# Mutational analysis of a nanobody against an actinomycete head-to-tail stopper

The nanobody (VHH) covers a surface of the Actinomycetes head-to-tail stopper made of β-strands and neighbouring loops, including the N-terminal segment. Aromatic and aliphatic side chains lie there alongside polar and acidic ones.

Target sequence: MTFPFPAGETVTVVRAPLVDDGYGNQARDWPAAARTPHDGCAVAQGSRGGEAFTGDRNAVLSDLQVFMRPGADVVATDRLEVRGRTYEVVGEPFDWSSPFTGVRFGTVVYCNRVEG

Starting nanobody: QLQLVESGGGLVQAGGSLRLSCTASGSADAMGWFRQGPGKEREFVAYILISLGAAYYADSVKGRFTISRDNAKNTLYLQMNSLKSEDTAVYYCAAENMRTGEAAVWGKGTRVTVSS

A model of the two together, with the target as the first chain:
């Protein structure tokens, strides 16, 4: 997948450490997050555009499908920075290989824009 | 369940052109064309990742075949130019969805015969 996109774009994985709040709870420390740039990514936007959202939703959510190199170090609790905006990973990132060709197309990450 | 219906096959002279169509009853993450020649195993021809519009081709057809999609008609096309006798095969449309890991859905195929 990333091979046909020689101009690929950089997507940054943002990973916050867990910290103890002193009351037995765990929280993500986003100000202390590590940032790891990943070059050569492909980004699809608006793949579900045109469907109406309900009036109960805040703003229109931006849903992205991001293709990273195979074996990319990204997990469900990470955030992504794409084109100056922050997105939270939705579900588990997964490697996709075509059952037809056996070619590994990379690590697929679905993410939604972070509100607020 | 997703259903695929191919059309456009036929008899064509070497050097000629033919356009195959595949109409899908629902959405897929990726679609492609495969072919099976006499006494041969099914082989990859062309593939498209729908969200990115990214196309991939077998080396044997690069520069001669073009895969494309009509979003409004949910129809995949294979434009075949400069046809050779080696292109004689049953051509199959296939579709898959990335997240499920489910087996690909196949059409029934359309026969292409290239005569000299």

Residues are numbered sequentially along each chain, not by an antibody scheme. Each step mutates the incumbent, the best design so far. All structures and binding outcomes are computed predictions, and experiments might show otherwise.

## 1. Asn97→Phe

Binding with Asn97→Phe is predicted to improve. The asparagine, in the binder's CDR3 loop, has no consistent partner, whereas the phenylalanine rests against target Arg57. An aromatic face pairs well with arginine, which may account for the gain. The mutation is carried forward.

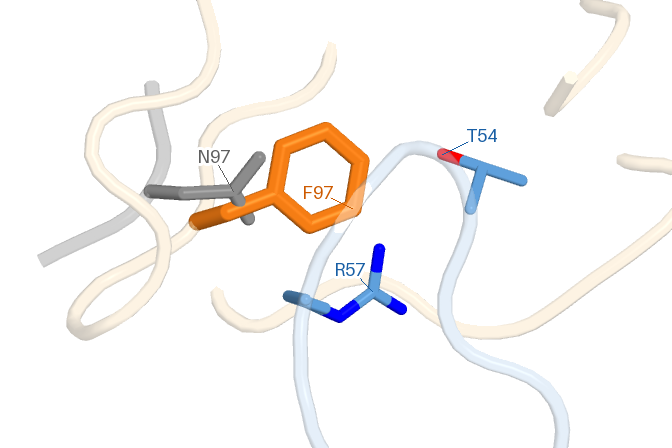
Asn97→Phe is shown with the old side chain in gray, the new one in orange, and target Thr54 and Arg57 in blue. The close-ups each come from a single predicted structure, whose polar contacts are dashed; only those that persist from model to model count as bonds in the text.

## 2. Asp29→Ile/Thr100→Gln

In brief, the prediction for Asp29→Ile/Thr100→Gln is far worse. In the incumbent, CDR1 residue Asp29 grazes target Phe53 and Tyr110, and binder Thr100 makes no lasting contact. The double mutant cannot be placed reliably on the target, a loss these sparse contacts do not explain. Both mutations are dropped.

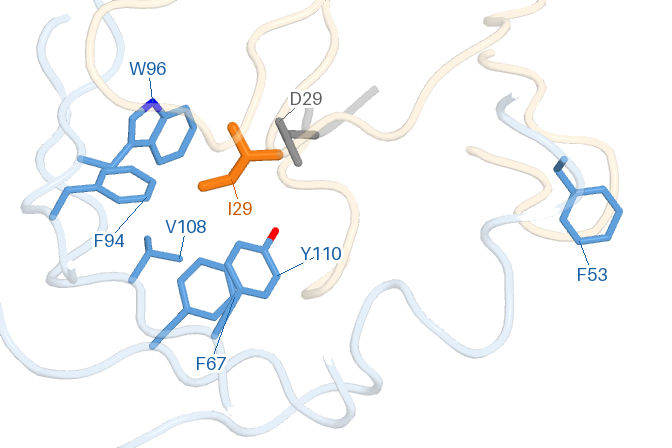
Asp29→Ile is shown with target Phe53, Phe94, Trp96 and Tyr110.

## 3. Ser51→Ala

Ser51→Ala is a predicted loss for binding. The CDR2 serine hydrogen-bonds to target Gln65, while alanine only brushes that residue and target Ala44. Removal of the hydroxyl is the likely cost, and a new contact between binder Ser27 and target Phe53 does not offset it. Serine stays.

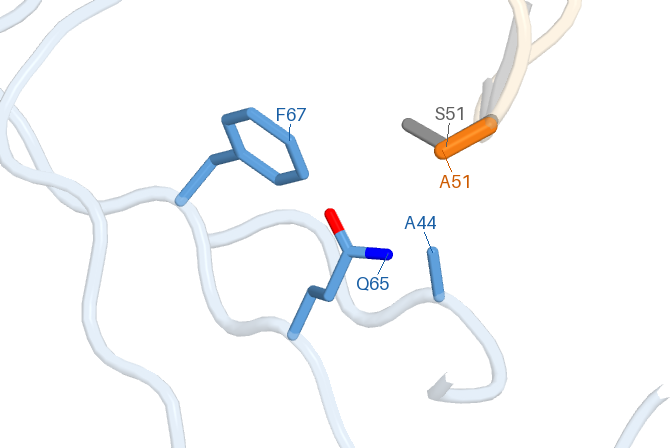
Ser51→Ala appears with target Ala44, Gln65 and Phe67.

## 4. Tyr56→Trp

Modelled binding with Tyr56→Trp holds about level. At this position flanking CDR2, either ring lies against target Pro4 and Phe105. The larger indole finds no additional partner, suggesting that tyrosine already covers the available surface. The incumbent is unchanged.

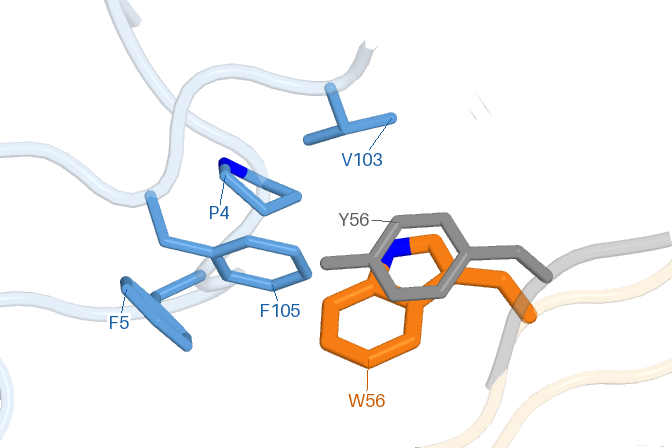
Tyr56→Trp is drawn with target Pro4, Phe5, Val103 and Phe105.

## 5. Asp29→Tyr

The computed verdict on Asp29→Tyr is much worse. The aspartate's light contacts with target Phe53 and Tyr110 give way to a complex with no dependable arrangement. This single mutation shows that position 29 is sensitive, although the contacts do not reveal why. A small, charged residue may support the loop's shape, and Asp29 is retained.

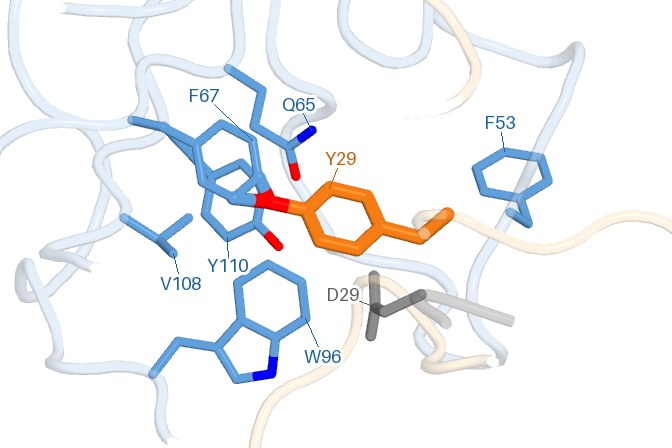
Asp29→Tyr is shown with target Phe53, Gln65, Phe67 and Tyr110.

## 6. Tyr47→Ala

Tyr47→Ala is a loss for predicted binding. This framework tyrosine hydrogen-bonds to target Ser98 and lies against target Ser98, Thr101 and Phe105. Alanine keeps only a marginal contact with Thr101, presumably because a methyl group cannot span the gap that the ring and hydroxyl fill. The mutation is discarded.

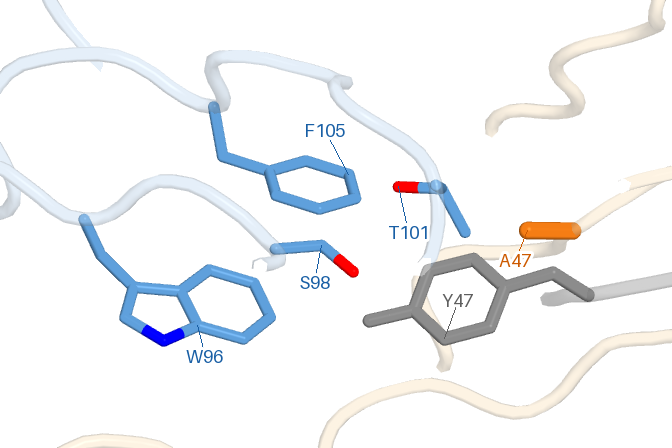
Tyr47→Ala appears with target Trp96, Ser98, Thr101 and Phe105.

## 7. Met98→Ile

Binding with Met98→Ile is expected to worsen sharply. The CDR3 methionine nestles among target Phe67, Phe94, Trp96 and Val108, a hydrophobic patch on the strands, and the isoleucine variant has no well-defined binding mode. Both residues are nonpolar, so shape probably matters: a flexible, unbranched chain can thread between rings where a β-branched one may not. Met98 remains.

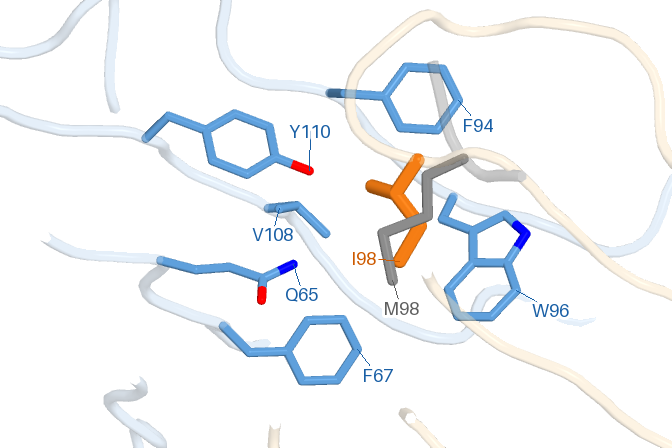
Met98→Ile is drawn with target Phe67, Phe94, Trp96 and Val108.

## 8. Glu96→Arg/Met98→Trp

In short, Glu96→Arg/Met98→Trp is predicted to be far worse. Binder Glu96 lies along target Ser98, Pro99 and Phe100, hydrogen-bonding to the serine and to the Phe100 backbone, while binder Met98 occupies the hydrophobic patch. No reliable complex emerges for the mutant, which is set aside. Arginine cannot replace a carboxylate as a hydrogen-bond acceptor and tryptophan may be too bulky, but their effects are not separated.

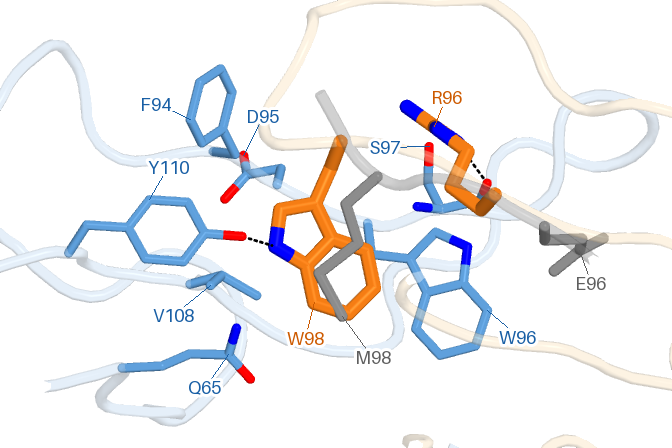
Glu96→Arg/Met98→Trp is shown with target Phe94, Asp95, Trp96 and Ser97.

## 9. Ala54→Leu

Ala54→Leu is a predicted gain for binding. The CDR2 alanine has no stable contact, whereas leucine reaches Phe5 in the target's N-terminal segment. The longer aliphatic chain plausibly buries more of that ring and extends the nonpolar interface. Leu54 joins Phe97 in the incumbent.

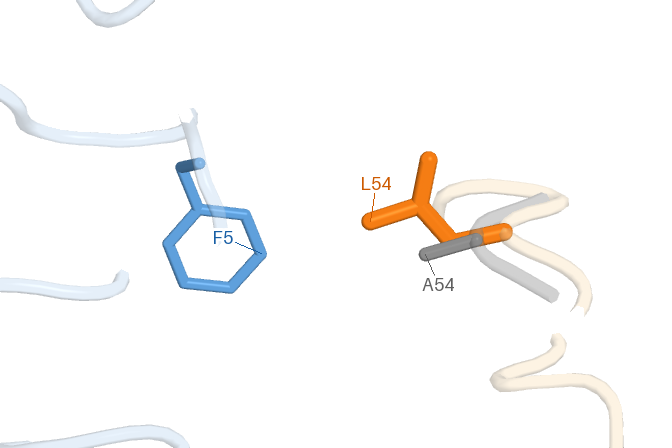
Ala54→Leu appears with target Phe5.

## 10. Ala28→Leu

Computed binding with Ala28→Leu worsens. The CDR1 alanine has no regular partner, and leucine merely skims target Asp56, a poor match for a hydrocarbon chain. Elsewhere, binder Glu96 gains contact with target Pro99, while binder Tyr56 loses target Pro4. The added bulk seems to find no useful nonpolar surface, and alanine is kept.

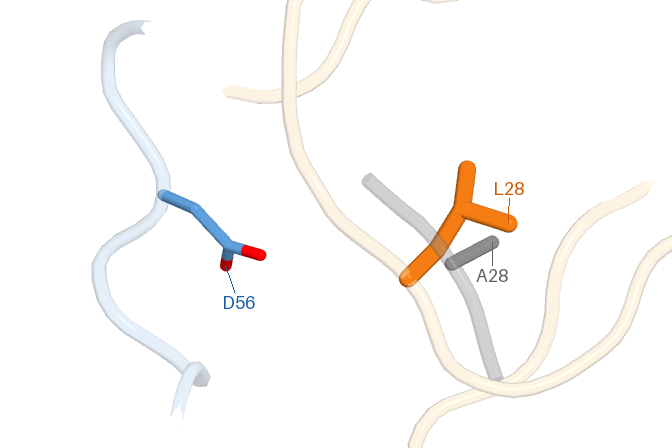
Ala28→Leu is drawn with target Asp56.

## 11. Phe97→Tyr

In a word, the prediction for Phe97→Tyr is worse. In this incumbent, binder Phe97 only grazes target Trp96, whereas tyrosine settles against target Asn58. Binder Arg99 gains contact with target Phe94, but binder Glu96 loses its hydrogen bond to the target Phe100 backbone. The added hydroxyl may shift CDR3 at the expense of that bond. Phenylalanine stays.

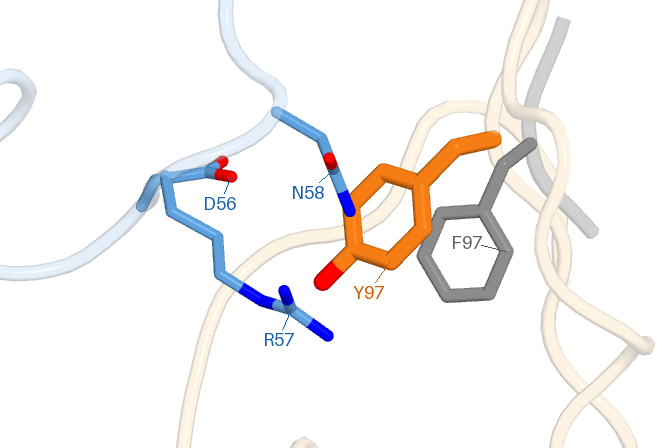
Phe97→Tyr is shown with target Asp56, Arg57 and Asn58.

## 12. Ser27→Glu

Ser27→Glu is roughly binding-neutral in the model. The CDR1 serine has no persistent contact here, and glutamate leans on target Phe53. A charged side chain probably gains little from touching an aromatic ring in this way. The incumbent keeps Ser27.

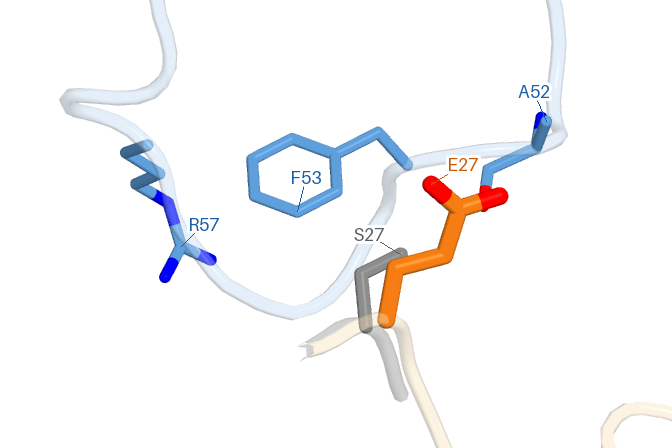
Ser27→Glu appears with target Ala52, Phe53 and Arg57.

## 13. Asp29→Leu/Glu96→Trp

Binding with Asp29→Leu/Glu96→Trp is predicted to worsen greatly. Beforehand, binder Asp29 lightly touches target Tyr110, and binder Glu96 contacts target Trp96 while hydrogen-bonding to target Ser98 and the Phe100 backbone. The mutant has no convincing placement and is dropped. Losing those bonds could contribute, but step 5 shows that a change at position 29 alone can suffice.

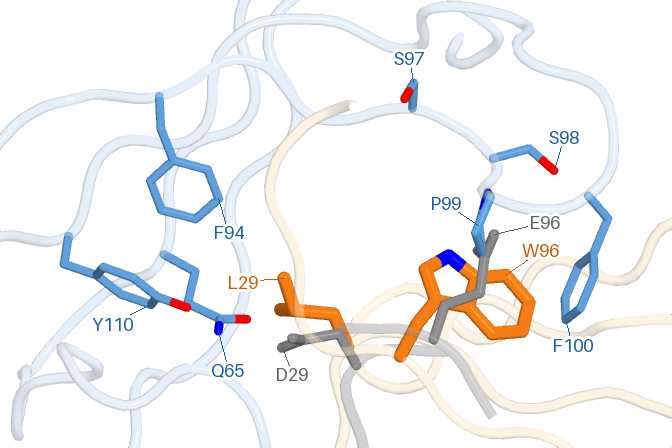
Asp29→Leu/Glu96→Trp is drawn with target Ser98, Pro99, Phe100 and Tyr110.

## 14. Ala30→Val/Ala104→Pro

The modelled result for Ala30→Val/Ala104→Pro is, in a word, better. Binder Ala30 has no steady partner, but valine reaches target Trp96 and Phe105. At the end of CDR3, proline keeps the alanine's contact with target Phe100 and adds target Pro99.

The surroundings also adjust. Binder Phe34 now touches target Thr101, binder Tyr47 hydrogen-bonds to it, and binder Leu49 reaches target Phe3. Meanwhile, Tyr47 leaves target Phe100 and Phe105, and binder Leu52 leaves target Ala42. Both mutations may fill small nonpolar gaps, and proline may stiffen the loop, but neither can be credited alone. Both are carried forward.

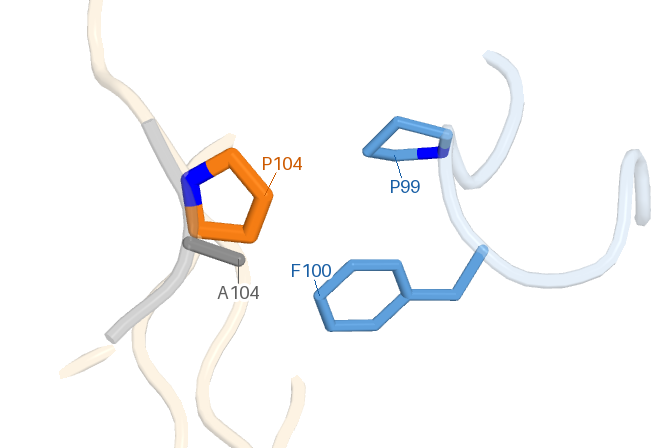
Ala104→Pro is shown with target Pro99 and Phe100.

## 15. Phe97→Gly/Met98→Pro

Phe97→Gly/Met98→Pro is a large predicted loss for binding. Binder Phe97 now rests on target Asn58 and makes a backbone hydrogen bond to target Trp96, while binder Met98 touches its hydrophobic patch plus target Phe105. The mutant yields no trustworthy complex. Glycine removes the ring and proline restricts the backbone, so together they probably disturb both packing and loop shape. Neither is adopted.

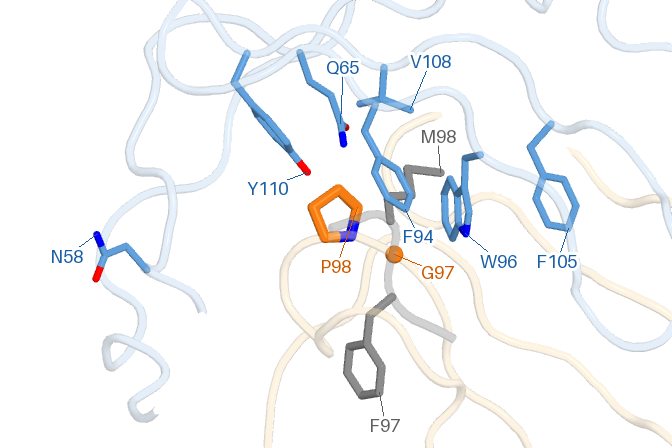
Phe97→Gly/Met98→Pro appears with target Asn58, Phe94, Trp96 and Phe105.

## 16. Ala28→Pro/Arg99→His

Expected binding with Ala28→Pro/Arg99→His worsens markedly. Binder position 28 has no sustained contact before or after, and histidine keeps the arginine's contact with target Val60 while adding target Phe94. Elsewhere, binder Leu52 gains target Ala42 and binder Phe97 gains target Asp56. However, binder Tyr47 loses its packing against target Ser98 and its hydrogen bond to target Thr101, and binder Leu49 loses target Phe5. An indirect shift across the interface is plausible, though the responsible mutation is unknown. The incumbent stands.

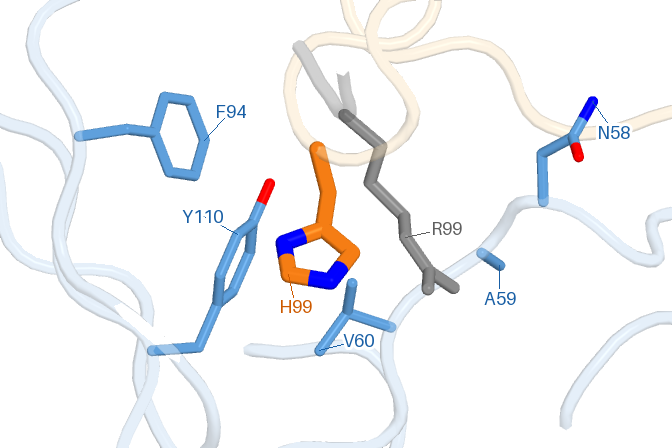
Arg99→His is drawn with target Asn58, Val60, Phe94 and Tyr110.

## 17. Phe97→Arg/Glu102→Gln

Put briefly, the prediction for Phe97→Arg/Glu102→Gln is far worse. Arginine only brushes target Asp56 and Trp96, giving up the phenylalanine's packing against target Asn58 and its backbone hydrogen bond. Glutamine loses the glutamate's faint contact with Asn58. Binder Leu52 gains target Ala42, but target Thr101 loses its packing with binder Phe34 and its hydrogen bond with binder Tyr47, and binder Tyr56 leaves target Met1. The missing ring or the more positive CDR3 could be responsible. Neither mutation is kept.

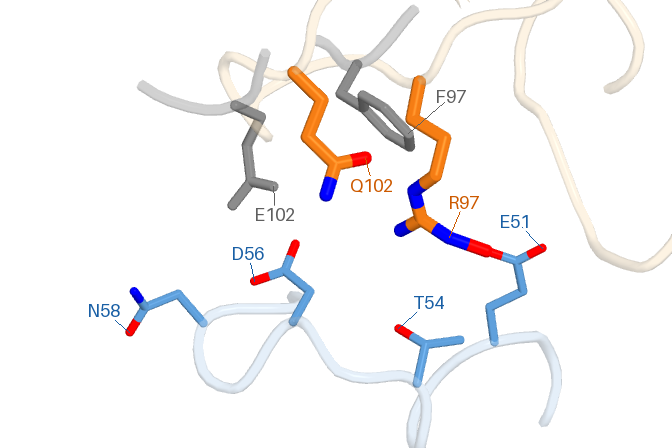
Phe97→Arg/Glu102→Gln is shown with target Glu51, Thr54, Asp56 and Asn58.

## Final design

The best design is the incumbent from step 14, carrying Ala30→Val/Ala54→Leu/Asn97→Phe/Ala104→Pro. Its predicted binding is far better than that of the starting nanobody, and its interface is modelled with confidence.

Final nanobody: QLQLVESGGGLVQAGGSLRLSCTASGSADVMGWFRQGPGKEREFVAYILISLGLAYYADSVKGRFTISRDNAKNTLYLQMNSLKSEDTAVYYCAAEFMRTGEAPVWGKGTRVTVSS

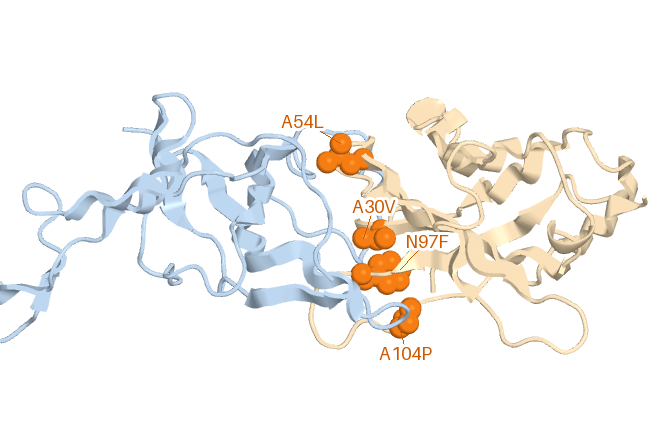
The whole final complex is shown with the target in pale blue, the binder in pale orange, and side chains that differ from the start as orange spheres.

## What the target wants from a binder

The predictions favor closely fitted nonpolar side chains over the target's aromatic surface. On the strands, target Phe67, Phe94, Trp96 and Val108 suit the flexible, unbranched Met98 of the binder, with binder Val30 alongside. Binder Leu49, Leu52 and Leu54 gather around target Phe5, and either tyrosine or tryptophan at binder position 56 covers target Pro4. Target Phe100 is surrounded by binder Phe34, Ala94, Glu96, Pro104 and Trp106, although none of these is tested alone. At binder position 97, phenylalanine is preferred to asparagine or tyrosine.

The predictions also favor keeping specific polar groups. Binder Ser51 offers a hydroxyl to target Gln65, and binder Tyr47 reaches target Ser98 and Thr101. Binder Glu96 bonds to target Ser98 and the Phe100 backbone and appears worth preserving, though it is only replaced in double mutants. Binder Asp29 is best retained despite its sparse contacts.

The changes to avoid, on these predictions, are truncating binder Tyr47 or Ser51, introducing β-branching at position 98, and placing large hydrophobic residues at positions 28 or 29. Double mutants that make CDR3 more positive, or put proline at position 28 or 98, also fare poorly. Extra contact alone is not enough: modest enlargement is favored where it reaches nonpolar target surface and leaves the existing hydrogen bonds intact.